The target was a DUF892 family protein from Paenimyroides viscosum.

Target sequence: MEKNNSHSELEKFFLDALQDIYYAEGKIEESLAKIKQKATSEELQEAIEDHELVTKKQILRLEKVFKLLGEEAKKKKCDAIDGILKEVDEMVKSTKDGSMTRDVAIIIGSQKVEHYEIATYGGLVQIAITLGHEKVADLLETTLDEEEETDYLLTEIAEEHVNFEAAEE

Starting nanobody, numbered sequentially along the chain: EVQLVESGGGLVQPGGSLRLSCAASGFSIINFAMSWVRQAPGKGLEWVSYIGGRRGTTNYADSVKGRFTISRDNSKNTLYLQMNSLRAEDTASYYCARGFAATGLFRVWGQGTLVTVSS

Here is the predicted structure of the unmutated complex.
Amino acid sequence: MEKNNSHSELEKFFLDALQDIYYAEGKIEESLAKIKQKATSEELQEAIEDHELVTKKQILRLEKVFKLLGEEAKKKKCDAIDGILKEVDEMVKSTKDGSMTRDVAIIIGSQKVEHYEIATYGGLVQIAITLGHEKVADLLETTLDEEEETDYLLTEIAEEHVNFEAAEE
Amino acid sequence: EVQLVESGGGLVQPGGSLRLSCAASGFSIINFAMSWVRQAPGKGLEWVSYIGGRRGTTNYADSVKGRFTISRDNSKNTLYLQMNSLRAEDTASYYCARGFAATGLFRVWGQGTLVTVSS
């Protein structure tokens, strides 16, 4: 009779963490939409535009995760992402509009966000596996792959072009 | 320069098999999501299969699931599509592409390789 909706301590932690990252993805998507307009390098503009679209799909993927778990897709305020995004905005604002140095700030800020997500999704994938939520783990691992790729791409853009150009400003 | 070159297409009978290859240069395929996309004559593009970056997660369109297998050899920087139990509806130009299947946004493409499934 009783379907176990209130589970182990780990299951409750997992749900809370999913709600936290669900909030975070919404805030990240909003930030990407703004930051896209501030980048100067075409290569960086394209990377941000592409990642904004990926993030929108990741939000839908999290909603599918909640559905598979039989849980409501609720957001839980994530202080960590709010703080990271605030600092990214401040760092970008401190640079000259149209400069390559602003692109450096955007890359560093974006990579801080990516590494927050990589850490979070890396932990969540393993928890999902442990709890036996195999389809959920596959979905979360897909997002983890996407964040790792974006982080690598941003490093490439910085190292091959943007940092050198900024140093000449 | 970033480049993708497909090979391995040809004429095959229904029920047959083919293996397509995609040689990548100018980037390491382990770091990027890679897809196979096909276009049947007179039709639009259809995503076929995806392999993720470092973790190598795979996914398949329902139309090919169980018959096609995507894989890669990172040491050769080469992507593969093993196609088994081929059907006439698999006839298409097959393209290797870099990008995320979820968005359908592919910025790097190969020239394609033609697969014809016919008696």

All structures and changes in binding described here were computed, and none was measured.

## Mutant 1: G52→R

The edit G52→R, in the binder's CDR2, was predicted to be strongly deleterious. The glycine had only grazed target D145, and the mutant could not be placed reliably on the target. Although arginine complements an acidic surface, there may have been no room for it here. The starting nanobody remained the working design.

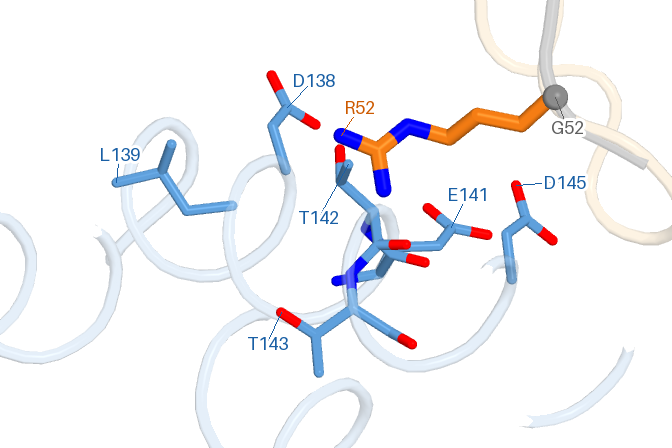
G52→R laid onto the earlier design's pose near target E141, T142 and D145, with the old side chain gray, the new one orange and target residues blue. Here and below, any dashes link polar atoms that lie close in one sampled model; the description keeps to bonds found in a majority of the models.

## Mutant 2: G52→R + R107→E

With G52→R + R107→E, predicted affinity fell sharply, and neither edit was kept. R107, in CDR3, had rested against target E46 and D50 and formed a salt bridge with the latter. Glutamate could be repelled there, but the binding mode was uncertain, and G52→R alone had already caused a large loss.

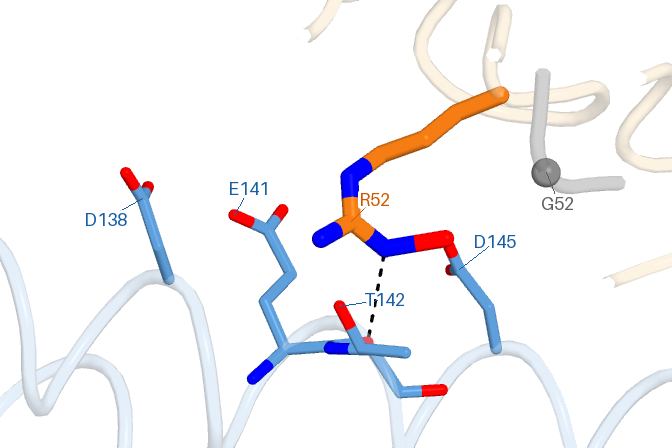
G52→R with target D138, E141, T142 and D145.

## Mutant 3: L105→M

Predicted binding was greatly reduced by L105→M in CDR3. Leucine had lain against target D50 and L53, whereas methionine yielded no dependable model of the complex. A longer, unbranched chain may have fitted less well, though the contacts did not explain so large an effect. Leucine was retained.

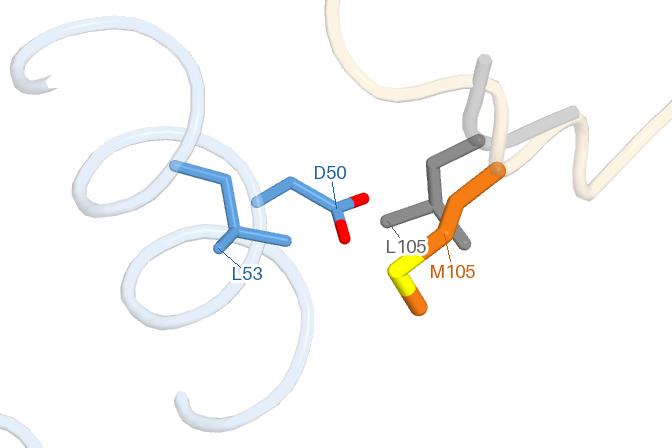
L105→M with target D50 and L53.

## Mutant 4: T57→R

The CDR2 edit T57→R was predicted to be beneficial and entered the working design. Threonine had touched target E141 and hydrogen-bonded to D145; arginine formed salt bridges with both, suggesting that a long, positive side chain suited this acidic cluster. Binder R55 also exchanged packing against D145 for a salt bridge, and binder R98 gained one with target E156.

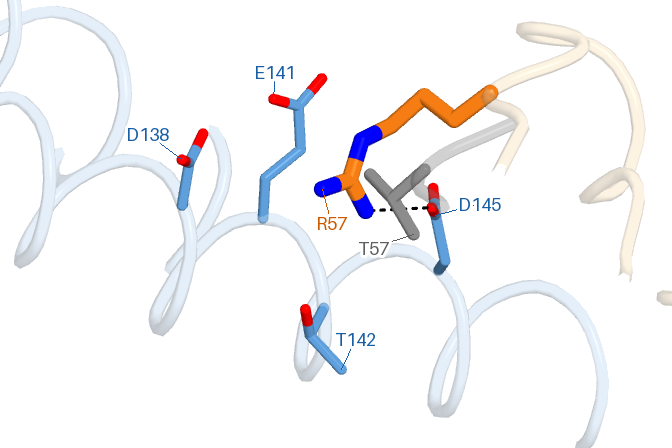
T57→R with target D138, E141, T142 and D145.

## Mutant 5: R57→L

For R57→L, the predicted effect was negative. Leucine packed against target D138 and E141 but could not reproduce the salt bridges to E141 and D145. Binder R55 also lost its bridge to D145, while R107 gained one to target E46. Nonpolar bulk appeared a poor substitute for charge, and R57 stayed.

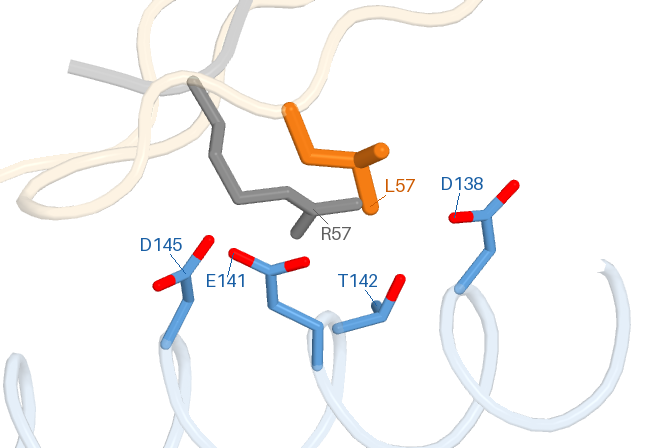
R57→L with target D138, E141, T142 and D145.

## Mutant 6: F32→D

Predicted affinity dropped steeply with F32→D in CDR1, which was discarded. The phenylalanine had packed against target Y152, L153 and E156, and no credible pose emerged without it. Aspartate probably both removed hydrophobic contact and brought a negative charge too close to E156.

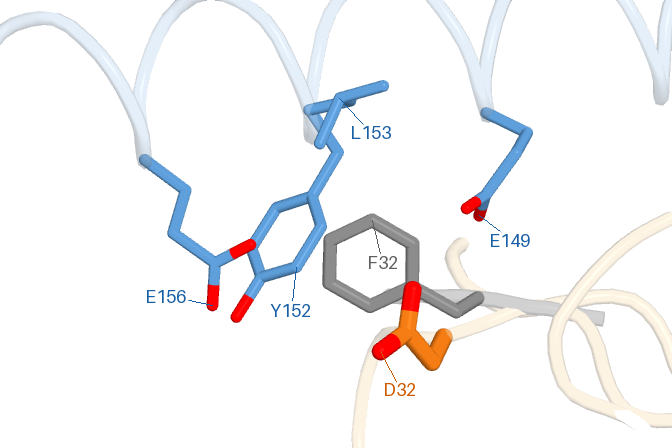
F32→D with target E149, Y152, L153 and E156.

## Mutant 7: R55→D

The CDR2 edit R55→D had a large negative predicted effect and was rejected. Arginine had formed salt bridges with target E141, D145 and E148 while lying against L144. The mutant's position was unresolved, consistent with attraction to these carboxylates having become repulsion.

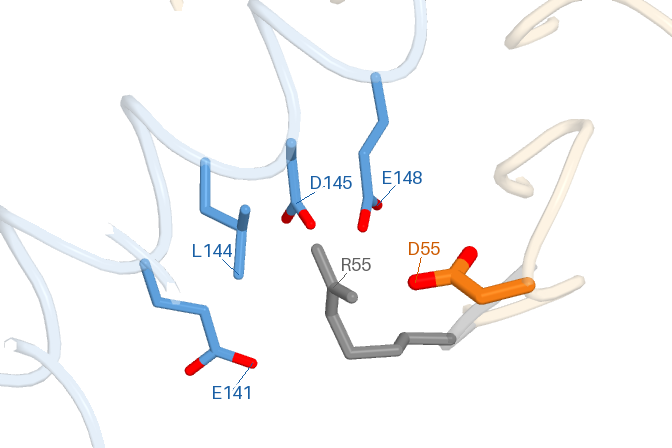
R55→D with target E141, L144, D145 and E148.

## Mutant 8: R55→G

R55→G was also predicted to be highly deleterious, and R55 was kept. Again, no reliable complex was obtained. Because glycine introduces no negative charge, losing the arginine's salt bridges and packing seemed sufficient to disrupt the interface, although added loop flexibility could have contributed.

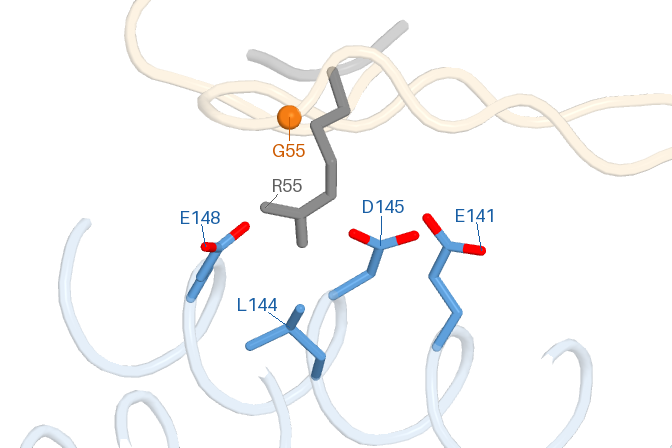
R55→G with target E141, L144, D145 and E148.

## Mutant 9: A102→S

With A102→S in CDR3, predicted binding improved, and the mutant became the working design. Alanine had made only marginal contact with target K57, R61 and E146. Serine hydrogen-bonded to E146, so the gain plausibly came from a hydroxyl group that reached a polar partner while adding little bulk.

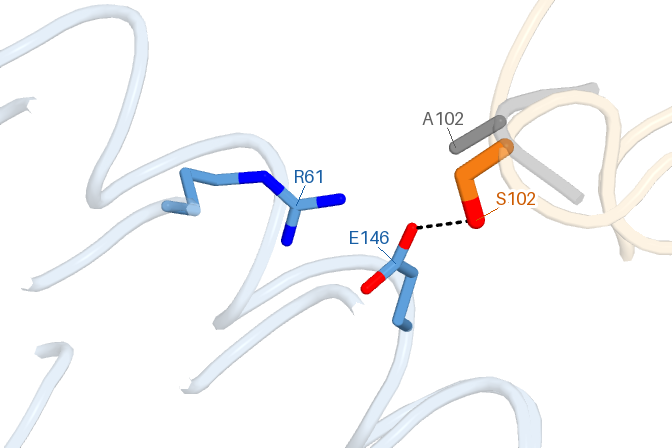
A102→S with target R61 and E146.

## Mutant 10: R57→S + R107→S

The pair R57→S + R107→S lowered predicted affinity markedly and was not adopted. R57 had by then formed salt bridges with target D138, E141 and D145, plus hydrogen bonds to T142 and the D138 backbone; R107 had paired with target D50. The mutant lacked a trustworthy pose, perhaps because charge pairing was removed at both ends of the interface.

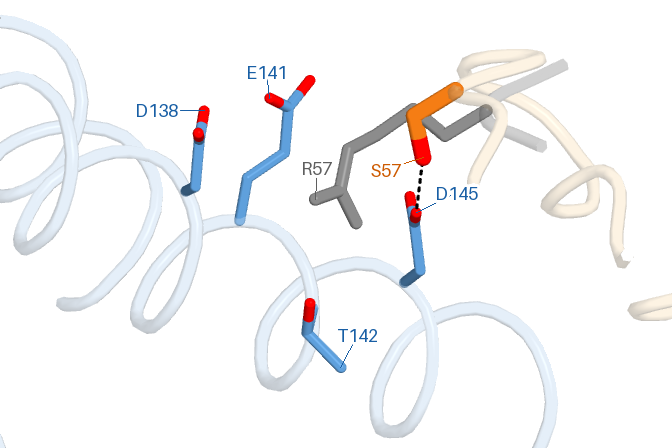
R57→S with target D138, E141, T142 and D145.

## Mutant 11: R98→H

R98→H, in CDR3, greatly reduced predicted binding, leaving the working design unchanged. Arginine had formed a salt bridge with target E156. Histidine, shorter and mostly uncharged at neutral pH, was unlikely to preserve it, although the modelled complex was too uncertain to show this.

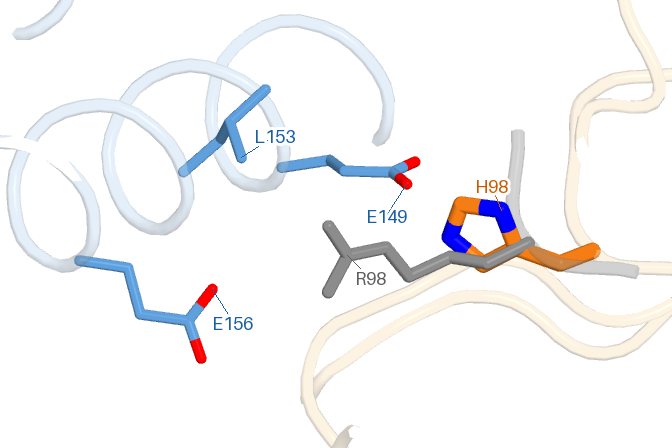
R98→H with target E149, L153 and E156.

## Mutant 12: R57→S

On its own, R57→S was predicted to be deleterious and was set aside. Serine only brushed target D145, giving up the arginine's network with D138, E141, T142 and D145. The loss was smaller than in mutant 10, implying that binder R107 helped hold the interface, at least when R57 was absent.

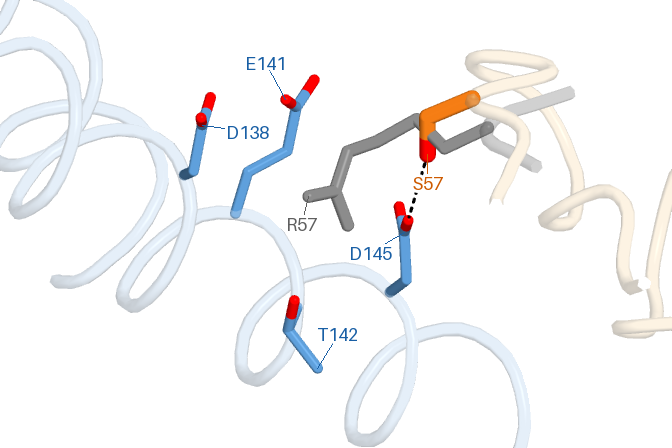
R57→S with target D138, E141, T142 and D145.

## Mutant 13: R55→H + L105→N

The predicted effect of R55→H + L105→N was strongly negative, and both edits were dropped. Histidine packed against target E141, L144 and D145 and hydrogen-bonded to E148, but the arginine's salt bridges disappeared, as did that between binder R57 and D145. Asparagine scarcely reached target D50 and L53, where leucine had packed. Either change could have been responsible.

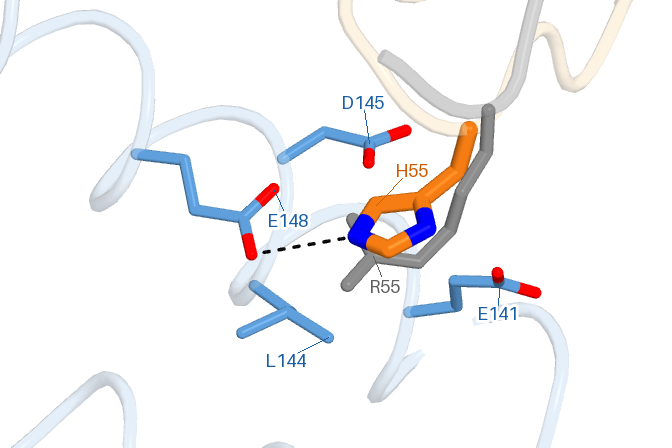
R55→H with target E141, L144, D145 and E148.

## Mutant 14: F32→H + G52→K

Predicted affinity fell substantially with F32→H + G52→K, so neither was carried forward. F32 had covered target Y152 and L153, and G52 had lightly touched E149; the mutant had no convincing pose. A more polar ring and a bulky replacement for glycine were both plausible causes, but could not be separated.

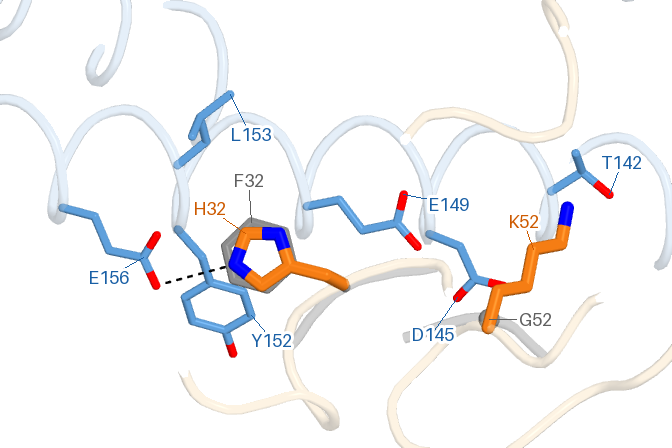
F32→H + G52→K with target T142, D145, E149, Y152, L153 and E156.

## Mutant 15: T103→V

Predicted affinity rose with T103→V in CDR3, which joined the working design. Threonine had packed against target L53 and V54, whereas valine contacted V54 and K57, and binder R107 gained a salt bridge with target E46. Exchanging a hydroxyl for a methyl group probably suited V54 and the aliphatic stem of K57.

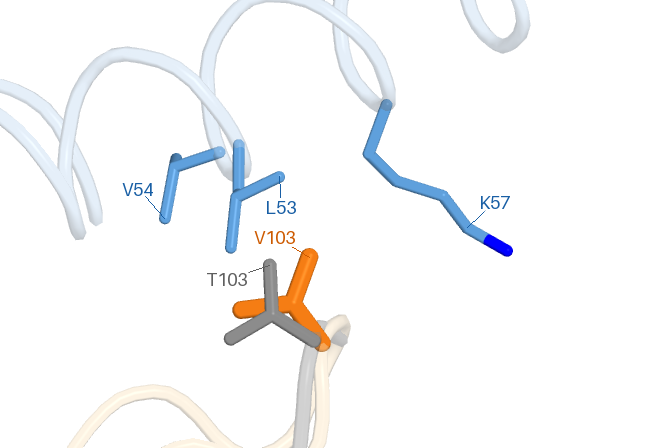
T103→V with target L53, V54 and K57.

## Mutant 16: A33→G + L105→I

Together, A33→G + L105→I were predicted to be beneficial, and both were kept. Glycine preserved the CDR1 backbone hydrogen bond to target E149, and isoleucine packed against target D50 and L53 as leucine had. Binder Y50 gained a hydrogen bond to E149, possibly through subtle repacking, but neither edit could be credited individually.

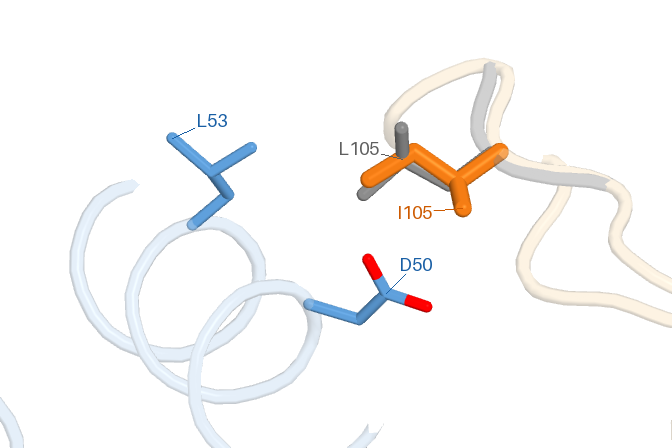
L105→I with target D50 and L53.

## The final design and the target's preferences

The best design carried A33→G + T57→R + A102→S + T103→V + L105→I. Its predicted binding was greatly improved over the start, and its interface was modelled with confidence.

Final sequence: EVQLVESGGGLVQPGGSLRLSCAASGFSIINFGMSWVRQAPGKGLEWVSYIGGRRGRTNYADSVKGRFTISRDNSKNTLYLQMNSLRAEDTASYYCARGFASVGIFRVWGQGTLVTVSS

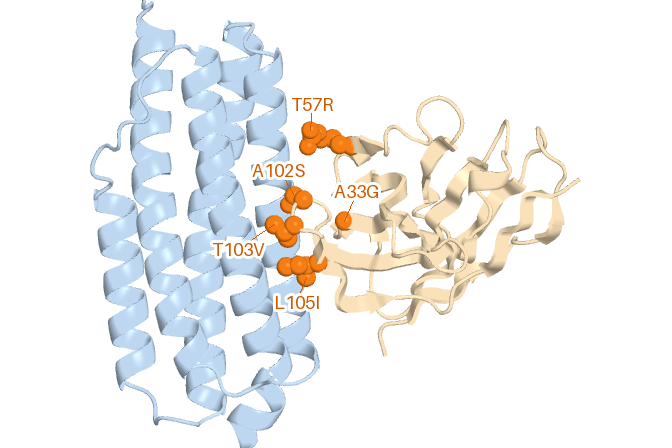
The final complex, with the target pale blue, the binder pale orange and side chains that differ from the start shown as orange spheres.

The predictions favored arginines facing the target's acidic helical surface: binder R55 at E141, D145 and E148, R57 at D138, E141 and D145, R98 at E156 and, on less direct evidence, R107 at D50. Between these lay hydrophobic contacts, with binder F32 on target Y152 and L153, V103 on V54, and a branched aliphatic residue at 105 on L53. Binder F100 also packed against V54, E146 and E149 but was never varied. Hydrogen bonds completed the interface, from binder S102 to target E146, and from Y50 and the backbones of G33 and G53 to target E149.

The predictions disfavored aspartate at binder positions 32 and 55, methionine at 105, and every tested replacement of the arginines at 55, 57 and 98. They also disfavored a long basic side chain in place of G52, suggesting that this target accepts positive charge only where there is room for it to reach a carboxylate.